# Mutations in a minibinder against a Kiloniella PAS domain-containing protein

A tryptophan lay among the aliphatic side chains of the site modelled on this PAS domain-containing protein from Kiloniella. The binder facing it was a minibinder of 71 residues. All structures and binding effects described here were computed, and none was measured.

Target sequence: MYLIDQARDHWNQLRADDHLPAKEDLDPINIPRLLGNSCLIDVLDGGTDFRYRIIGSAIQDISRAGQSGKKISEIDSQRHPSKIYDLFHTSVEGYCPQYTTLDYIGEDTRVGDIHIGVFPFATKETPEDVKFLWSVVEVNMN

Starting binder sequence: MTETELELLAFVSLILENAEKVKRMVAELVEPLPGNIETYDVIIEYKNGRREIDRFEVWVPDEELERRRRQ

Computed backbone of the complex, before any changes:
Amino acid sequence: MYLIDQARDHWNQLRADDHLPAKEDLDPINIPRLLGNSCLIDVLDGGTDFRYRIIGSAIQDISRAGQSGKKISEIDSQRHPSKIYDLFHTSVEGYCPQYTTLDYIGEDTRVGDIHIGVFPFATKETPEDVKFLWSVVEVNMN
Amino acid sequence: MTETELELLAFVSLILENAEKVKRMVAELVEPLPGNIETYDVIIEYKNGRREIDRFEVWVPDEELERRRRQ
């Protein structure tokens, strides 16, 4: 989990005094390939639904049906109850990173297991409200 | 610069390491796609002259698309 470890370290560097990081507290990181394996996920309906707002191209290359712009409630394998829902929801409720491993079910036979880390963010205006998740996807190839 | 371009650049700036080495960063629309999706290249120019290009798909809310059409 090389990329996910790097993302975790960056997320921890962004936070101060156990508060969630906010966009306004930014010191950006430099991790090669992290950008293409990153998503911005909007937190909707008080943490009960989520939308893929920004998706890096490496994630799109392995996606079976495309996830851009979709809410997880609209994706059969991701709507509640699911590992993806639990991952996102638990991160929001706990104000902390969450991790999981999924079996890959897409069309690319080169892909083995998928590791996902999610990292919650707020704004300075509402530091106790998770506004979005930074998701990092790392694939183990067969 | 559109609201979507600003949000994309803010996200990339958030997750990009070594920002002190960046000279400039721009988002360029590659193409619109169905479903309120736009594909962008984010071009990062470093102070040493090196360039990096990263591609993203971004979902654009209807409200922003409506604002763009009214201008």

The binder's first helix lay against target L35, I54 and W134, while its third strand paired with the target backbone at R53, I55 and S57. Each mutant was compared with the parent sequence, the best design up to that point. Below, mutated residues belong to the binder, and the residues they touch belong to the target.

## P32->V

Binder P32, in the first strand, had no lasting contact with the target. Valine there was predicted to improve binding and was carried forward. It made no lasting contact either, so the benefit may have come from the binder's fold, since valine suits a strand better than proline.

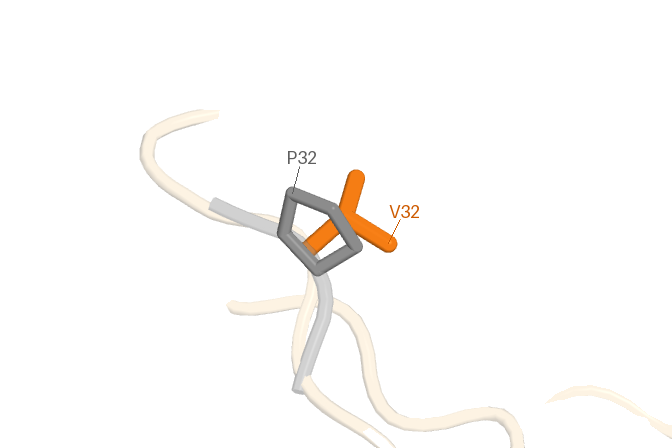
P32->V, with no target residue near enough to draw; close-ups show old side chains in gray, new ones in orange and target residues in blue. The close-ups each come from a single predicted structure, whose polar contacts are dashed; the text goes by what most predictions agree on, which may be fewer bonds.

## D54->E

D54, in the third strand, rested against target L35. With glutamate, the modelled interface deteriorated. The longer side chain kept L35, reached G36 and hydrogen-bonded to S57, so the contacts did not explain the setback.

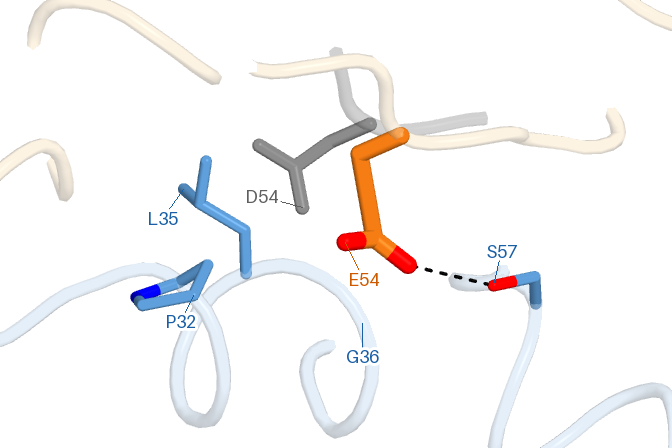
D54->E with target P32, L35, G36 and S57.

## I15->V + E20->D + F56->I + V58->Q

Helical I15 touched target L35 and W134, while loop residue E20 was free. In the third strand, F56 covered L35, I54 and G56, and V58 met I54. This mutant was predicted to impair binding severely. The binder shifted, and although D20 formed a salt bridge with R33 and Q58 kept I54, V15 lost its partners and I56 lost G56. Shrinking the hydrophobic side chains may have loosened the fit.

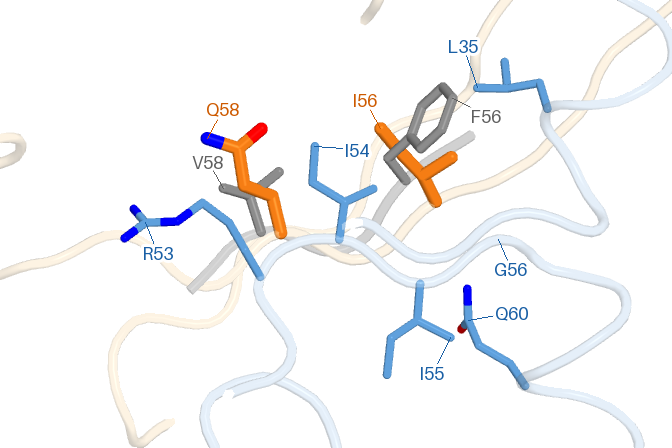
F56->I + V58->Q with target L35, R53, I54, I55, G56 and Q60.

## F11->V + L14->S + E57->Q + V58->Y

On the helix, F11 contacted target C39, L40, I54 and W134, and L14 contacted H10, F121 and F132. Strand residue E57 met I55, Q60 and S68, and V58 met I54. The modelled interface deteriorated sharply, and the binder could not be placed reliably. Lost hydrophobic bulk on the helix was a plausible cause, though no mutation was isolated.

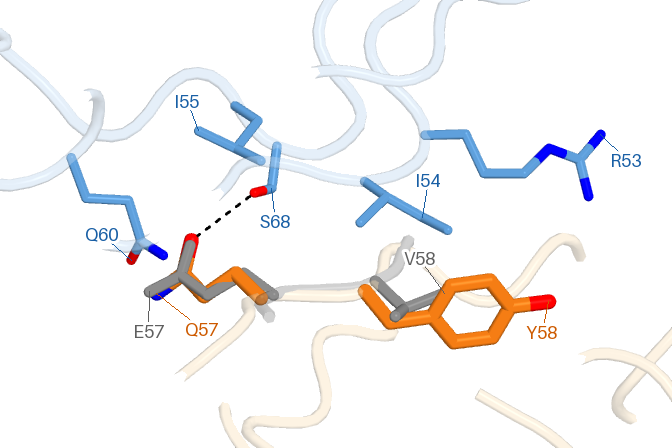
E57->Q + V58->Y with target R53, I54, I55, Q60 and S68.

## E57->Q

E57 paired through its backbone with target I55, leaned on Q60 and hydrogen-bonded to S68. Glutamine alone was predicted to impair binding. It retained these partners and bonded more extensively with S68, leaving no evident reason for the decline.

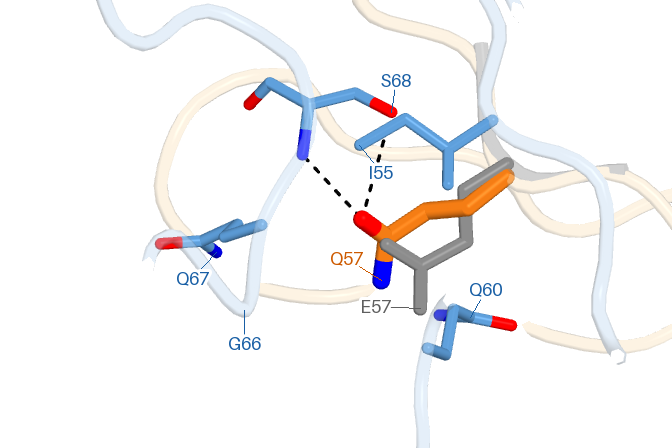
E57->Q with target I55, Q60, G66, Q67 and S68.

## I37->P

I37, in the second strand, lay against target S68. Proline caused a large deterioration in the modelled interface. It only grazed S68 and, lacking a backbone amide hydrogen, may also have disturbed the binder's sheet.

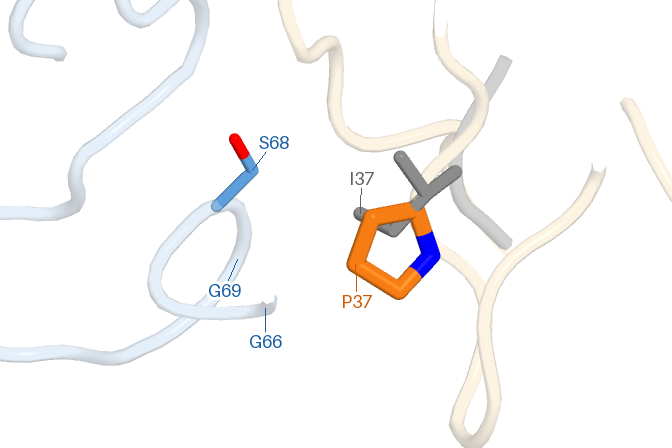
I37->P with target G66, S68 and G69.

## M1->P + S13->A + E17->P + I53->V

Of these residues, only E17, in the loop after the helix, consistently touched the target, at H10. Terminal M1, helical S13 and strand residue I53 did not. The modelled interface improved, and this mutant became the parent sequence. P17 now met L34, while the other positions stayed out of contact. Proline may have stiffened the loop and alanine steadied the helix, but their contributions could not be separated.

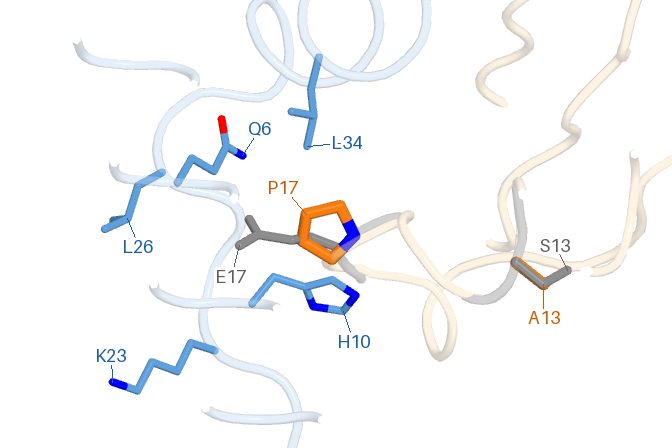
E17->P + S13->A with target Q6, H10, K23, L26 and L34.

## L6->K + I15->V + L29->V + G35->D

I15 sat against target L35 and W134, whereas L6 in the helix, L29 in the first strand and G35 in a loop had no regular partners. A large impairment of binding was predicted. V15 kept both contacts and the others gained none, so part of the cost may have arisen within the binder, perhaps from losing a flexible glycine.

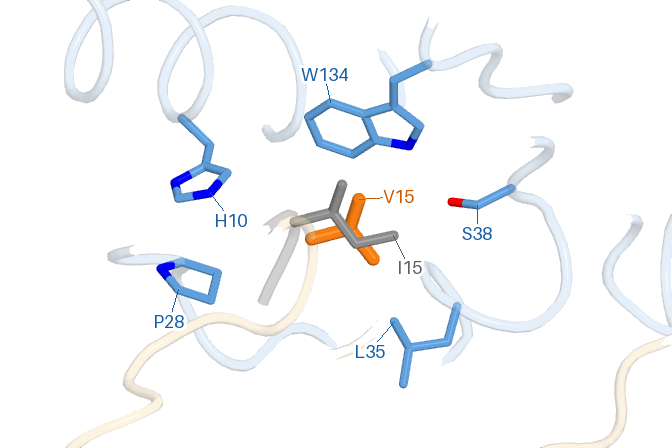
I15->V with target H10, P28, L35, S38 and W134.

## L14->E

Binder L14 nestled against target L14, F121 and F132, with a backbone hydrogen bond to H10. The modelled interface deteriorated greatly on this single mutation. Glutamate left those residues for L26 and a backbone bond with D27, probably because a polar group was poorly accommodated among leucine and phenylalanine side chains.

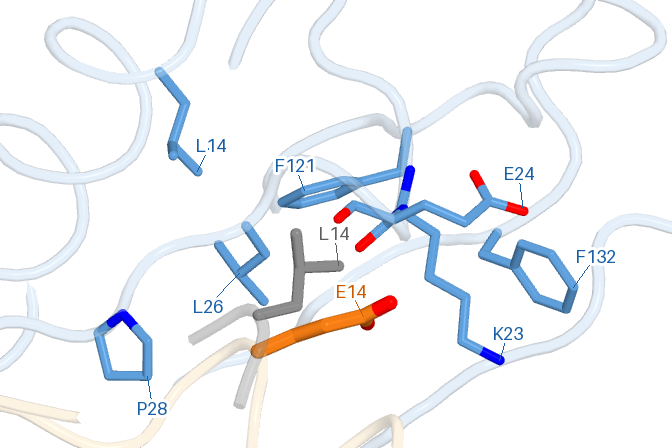
L14->E with target L14, K23, E24, L26, P28, F121 and F132.

## V12->P + I15->M + K21->E + F56->W

Helical V12 and I15 shared target L35, with I15 also reaching W134. Loop residue K21 was free, and F56 covered L35, I54 and G56. Together, the mutations were predicted to impair binding greatly. The binder docked differently, with P12 and M15 detached and W56 against P28, L35 and I54. Proline may have distorted the helix, or the larger ring may have displaced the binder.

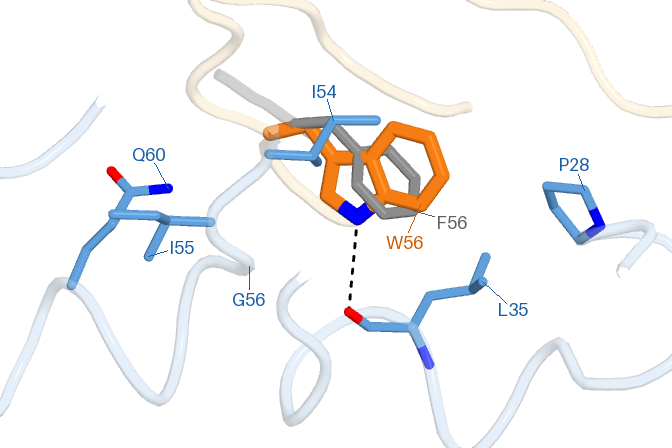
F56->W with target P28, L35, I54, I55, G56 and Q60.

## E7->M + F11->V + Y46->W + E57->Q

On the helix, E7 formed a salt bridge with target R53, and F11 met C39, L40, I54 and W134. In the sheet, Y46 brushed I31, and E57 engaged I55, Q60 and S68. A steep deterioration of the modelled interface followed. In an altered orientation, M7 and V11 lost contact, W46 reached P32 and R33, and Q57 retained I55 and S68. Valine was probably too small to replace the aromatic ring, although the accompanying mutations left this uncertain.

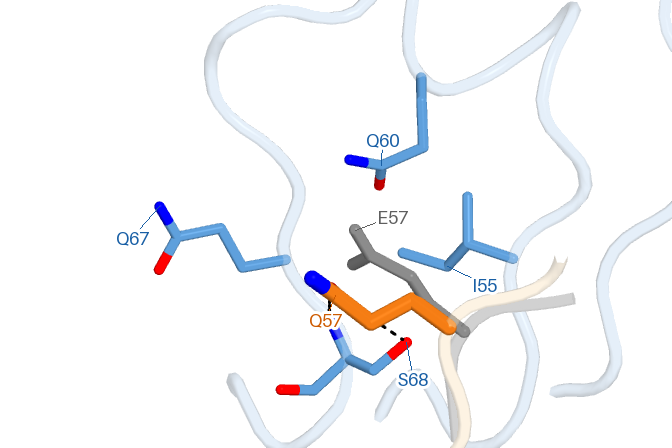
E57->Q with target I55, Q60, Q67 and S68.

## E57->Q

In the current parent sequence, E57 hydrogen-bonded to target Q60 and S68 and paired with the backbone of I55. This time, glutamine left predicted binding essentially unchanged and was not adopted. The amide reproduced the same contacts, suggesting that they did not require a charge. The earlier penalty apparently depended on the surrounding sequence.

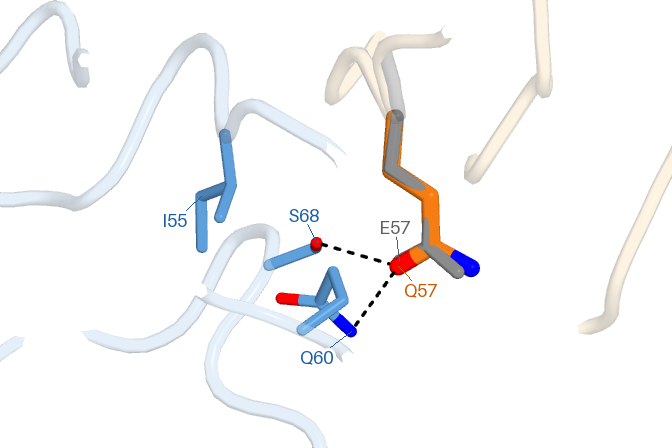
E57->Q with target I55, Q60 and S68.

## L14->Q

Binder L14 again started against target H10, L14, F121 and F132. Glutamine was predicted to impair binding severely. Like glutamate, it abandoned these residues, moving to E24, L26 and D27. Because a neutral amide behaved much like the acid, the loss of hydrophobic packing seemed a better explanation than charge.

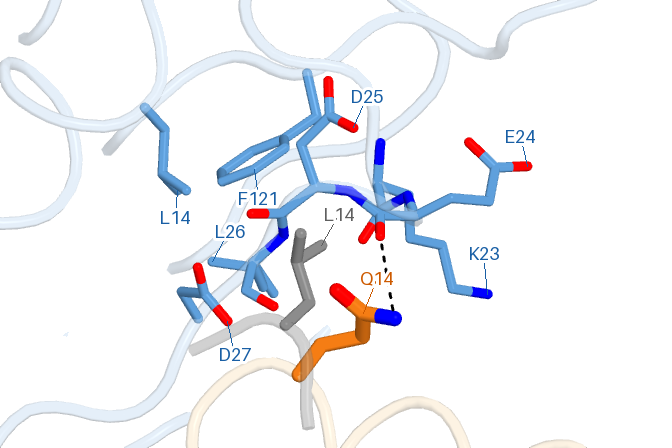
L14->Q with target L14, K23, E24, D25, L26, D27 and F121.

## E7->Y + E20->V + K21->E + I44->L

E7 held its salt bridge with target R53. In the loop, E20 skimmed K23 and K21 was free, while I44 in the second strand just reached L35. The modelled interface stayed about the same, and the parent sequence was retained. Y7 lay against L40, R53 and I54, possibly making up for the salt bridge through packing. V20 and L44 made only glancing contacts, and E21 remained free.

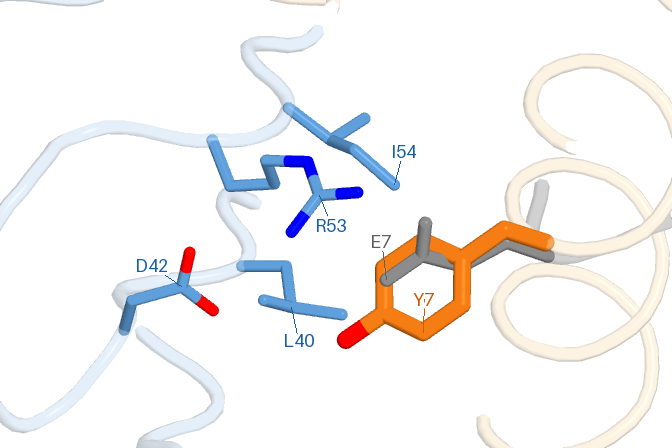
E7->Y with target L40, D42, R53 and I54.

## I15->E + K21->R + Y46->I + V58->I

I15 touched target L35 and W134, V58 touched I54, Y46 brushed I31, and K21 had no regular partner. Binding was predicted to be heavily impaired, and no dependable arrangement of the complex emerged. A carboxylate facing leucine and tryptophan was the likeliest cause, though it was not tested alone.

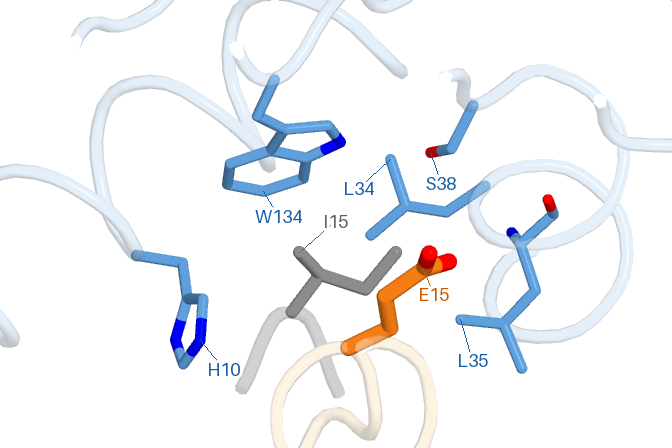
I15->E, laid onto the parent's pose, with target H10, L34, L35, S38 and W134.

## E7->D + I15->V + K21->L + V53->I

E7 was salt-bridged to target R53 and I15 met L35 and W134, while K21 and V53 were out of contact. The modelled interface deteriorated in this mutant. V15 kept its partners and L21 and I53 gained none, but D7 only grazed K23, R53 and I54. Aspartate may have been too short to hold the salt bridge, and binder W59 also lost a hydrogen bond to R53.

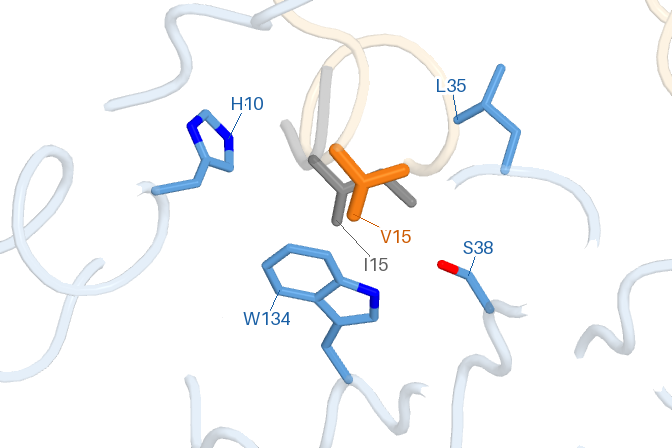
I15->V with target H10, L35, S38 and W134.

## F11->S + E52->R + D54->N + E57->K

F11 contacted target C39, L40, I54 and W134. Along the third strand, E52 lightly touched I31, P32 and L35, D54 rested on L35, and E57 bonded with I55, Q60 and S68. These mutations were predicted to impair binding drastically, leaving the binder's position unresolved. Removing the aromatic ring may have been responsible, but the strand also became much more positive.

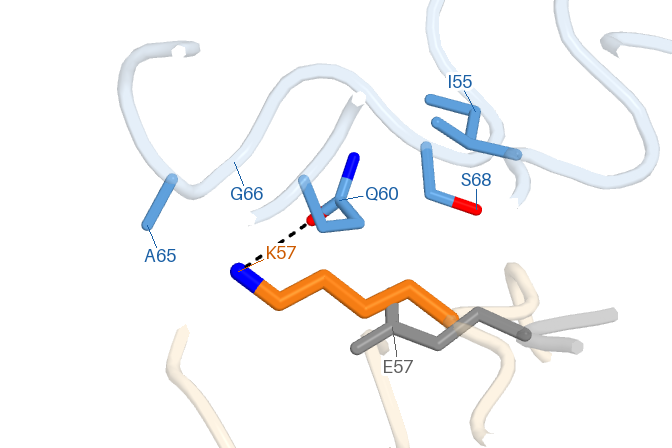
E57->K with target I55, Q60, A65, G66 and S68.

## L6->A + E52->V + D54->E + E57->Q

Helical L6 made no lasting contact. E52 skimmed target I31, P32 and L35, D54 met L35, and E57 engaged I55, Q60 and S68. The combination was predicted to improve binding and was kept. V52 settled against P32, E54 added G36 and a hydrogen bond to S57, Q57 preserved its partners, and A6 stayed free. Valine plausibly suited both the strand and the nonpolar proline opposite. Neither D54->E nor E57->Q had helped alone, so the gain may have come from the other mutations or from the sequence context.

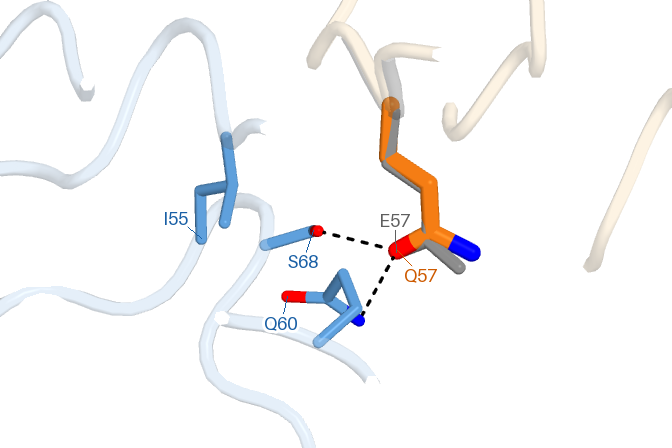
E57->Q with target I55, Q60 and S68.

## The resulting design and what the target favored

The best design carried M1->P + L6->A + S13->A + E17->P + P32->V + E52->V + I53->V + D54->E + E57->Q. Its interface was modelled with confidence and was greatly improved over the starting one.

Final binder sequence: PTETEAELLAFVALILPNAEKVKRMVAELVEVLPGNIETYDVIIEYKNGRRVVERFQVWVPDEELERRRRQ

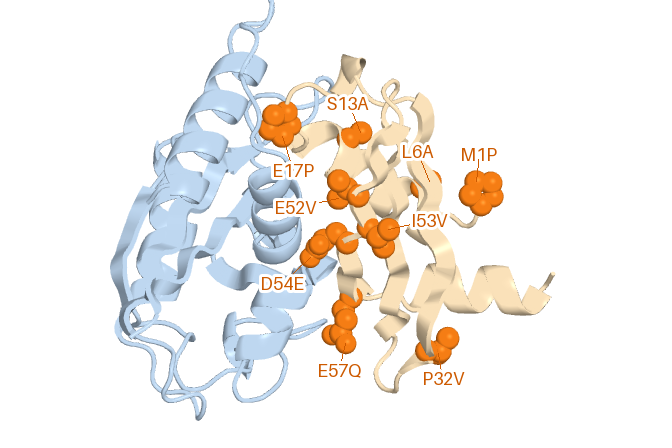
The whole final complex, with the target in pale blue, the binder in pale orange and side chains that differ from the start as orange spheres.

The predictions favored a hydrophobic helix face: an aromatic F11 against target L40, I54 and W134, leucine at binder position 14 against target F121 and F132, and isoleucine at position 15 against target L35 and W134. The evidence was clearest at position 14, since the other two were only mutated in combination. Binder position 7 accommodated either glutamate or tyrosine beside target R53.

The favored designs also kept the third strand paired with the target backbone through binder positions 55, 57 and 59, with F56 and V58 covering target I54. Position 57 could hydrogen-bond to target Q60 and S68 as glutamate or, depending on context, glutamine. Small nonpolar residues at binder positions 17 and 52 accompanied gains, facing target L34 and P32 respectively.

The predictions argued against polar residues at binder position 14, proline in place of strand residue I37 and, less certainly, smaller or polar side chains at positions 11 and 15. Extra hydrogen bonds did not by themselves improve the modelled interface, whereas a mutation that made no contact did.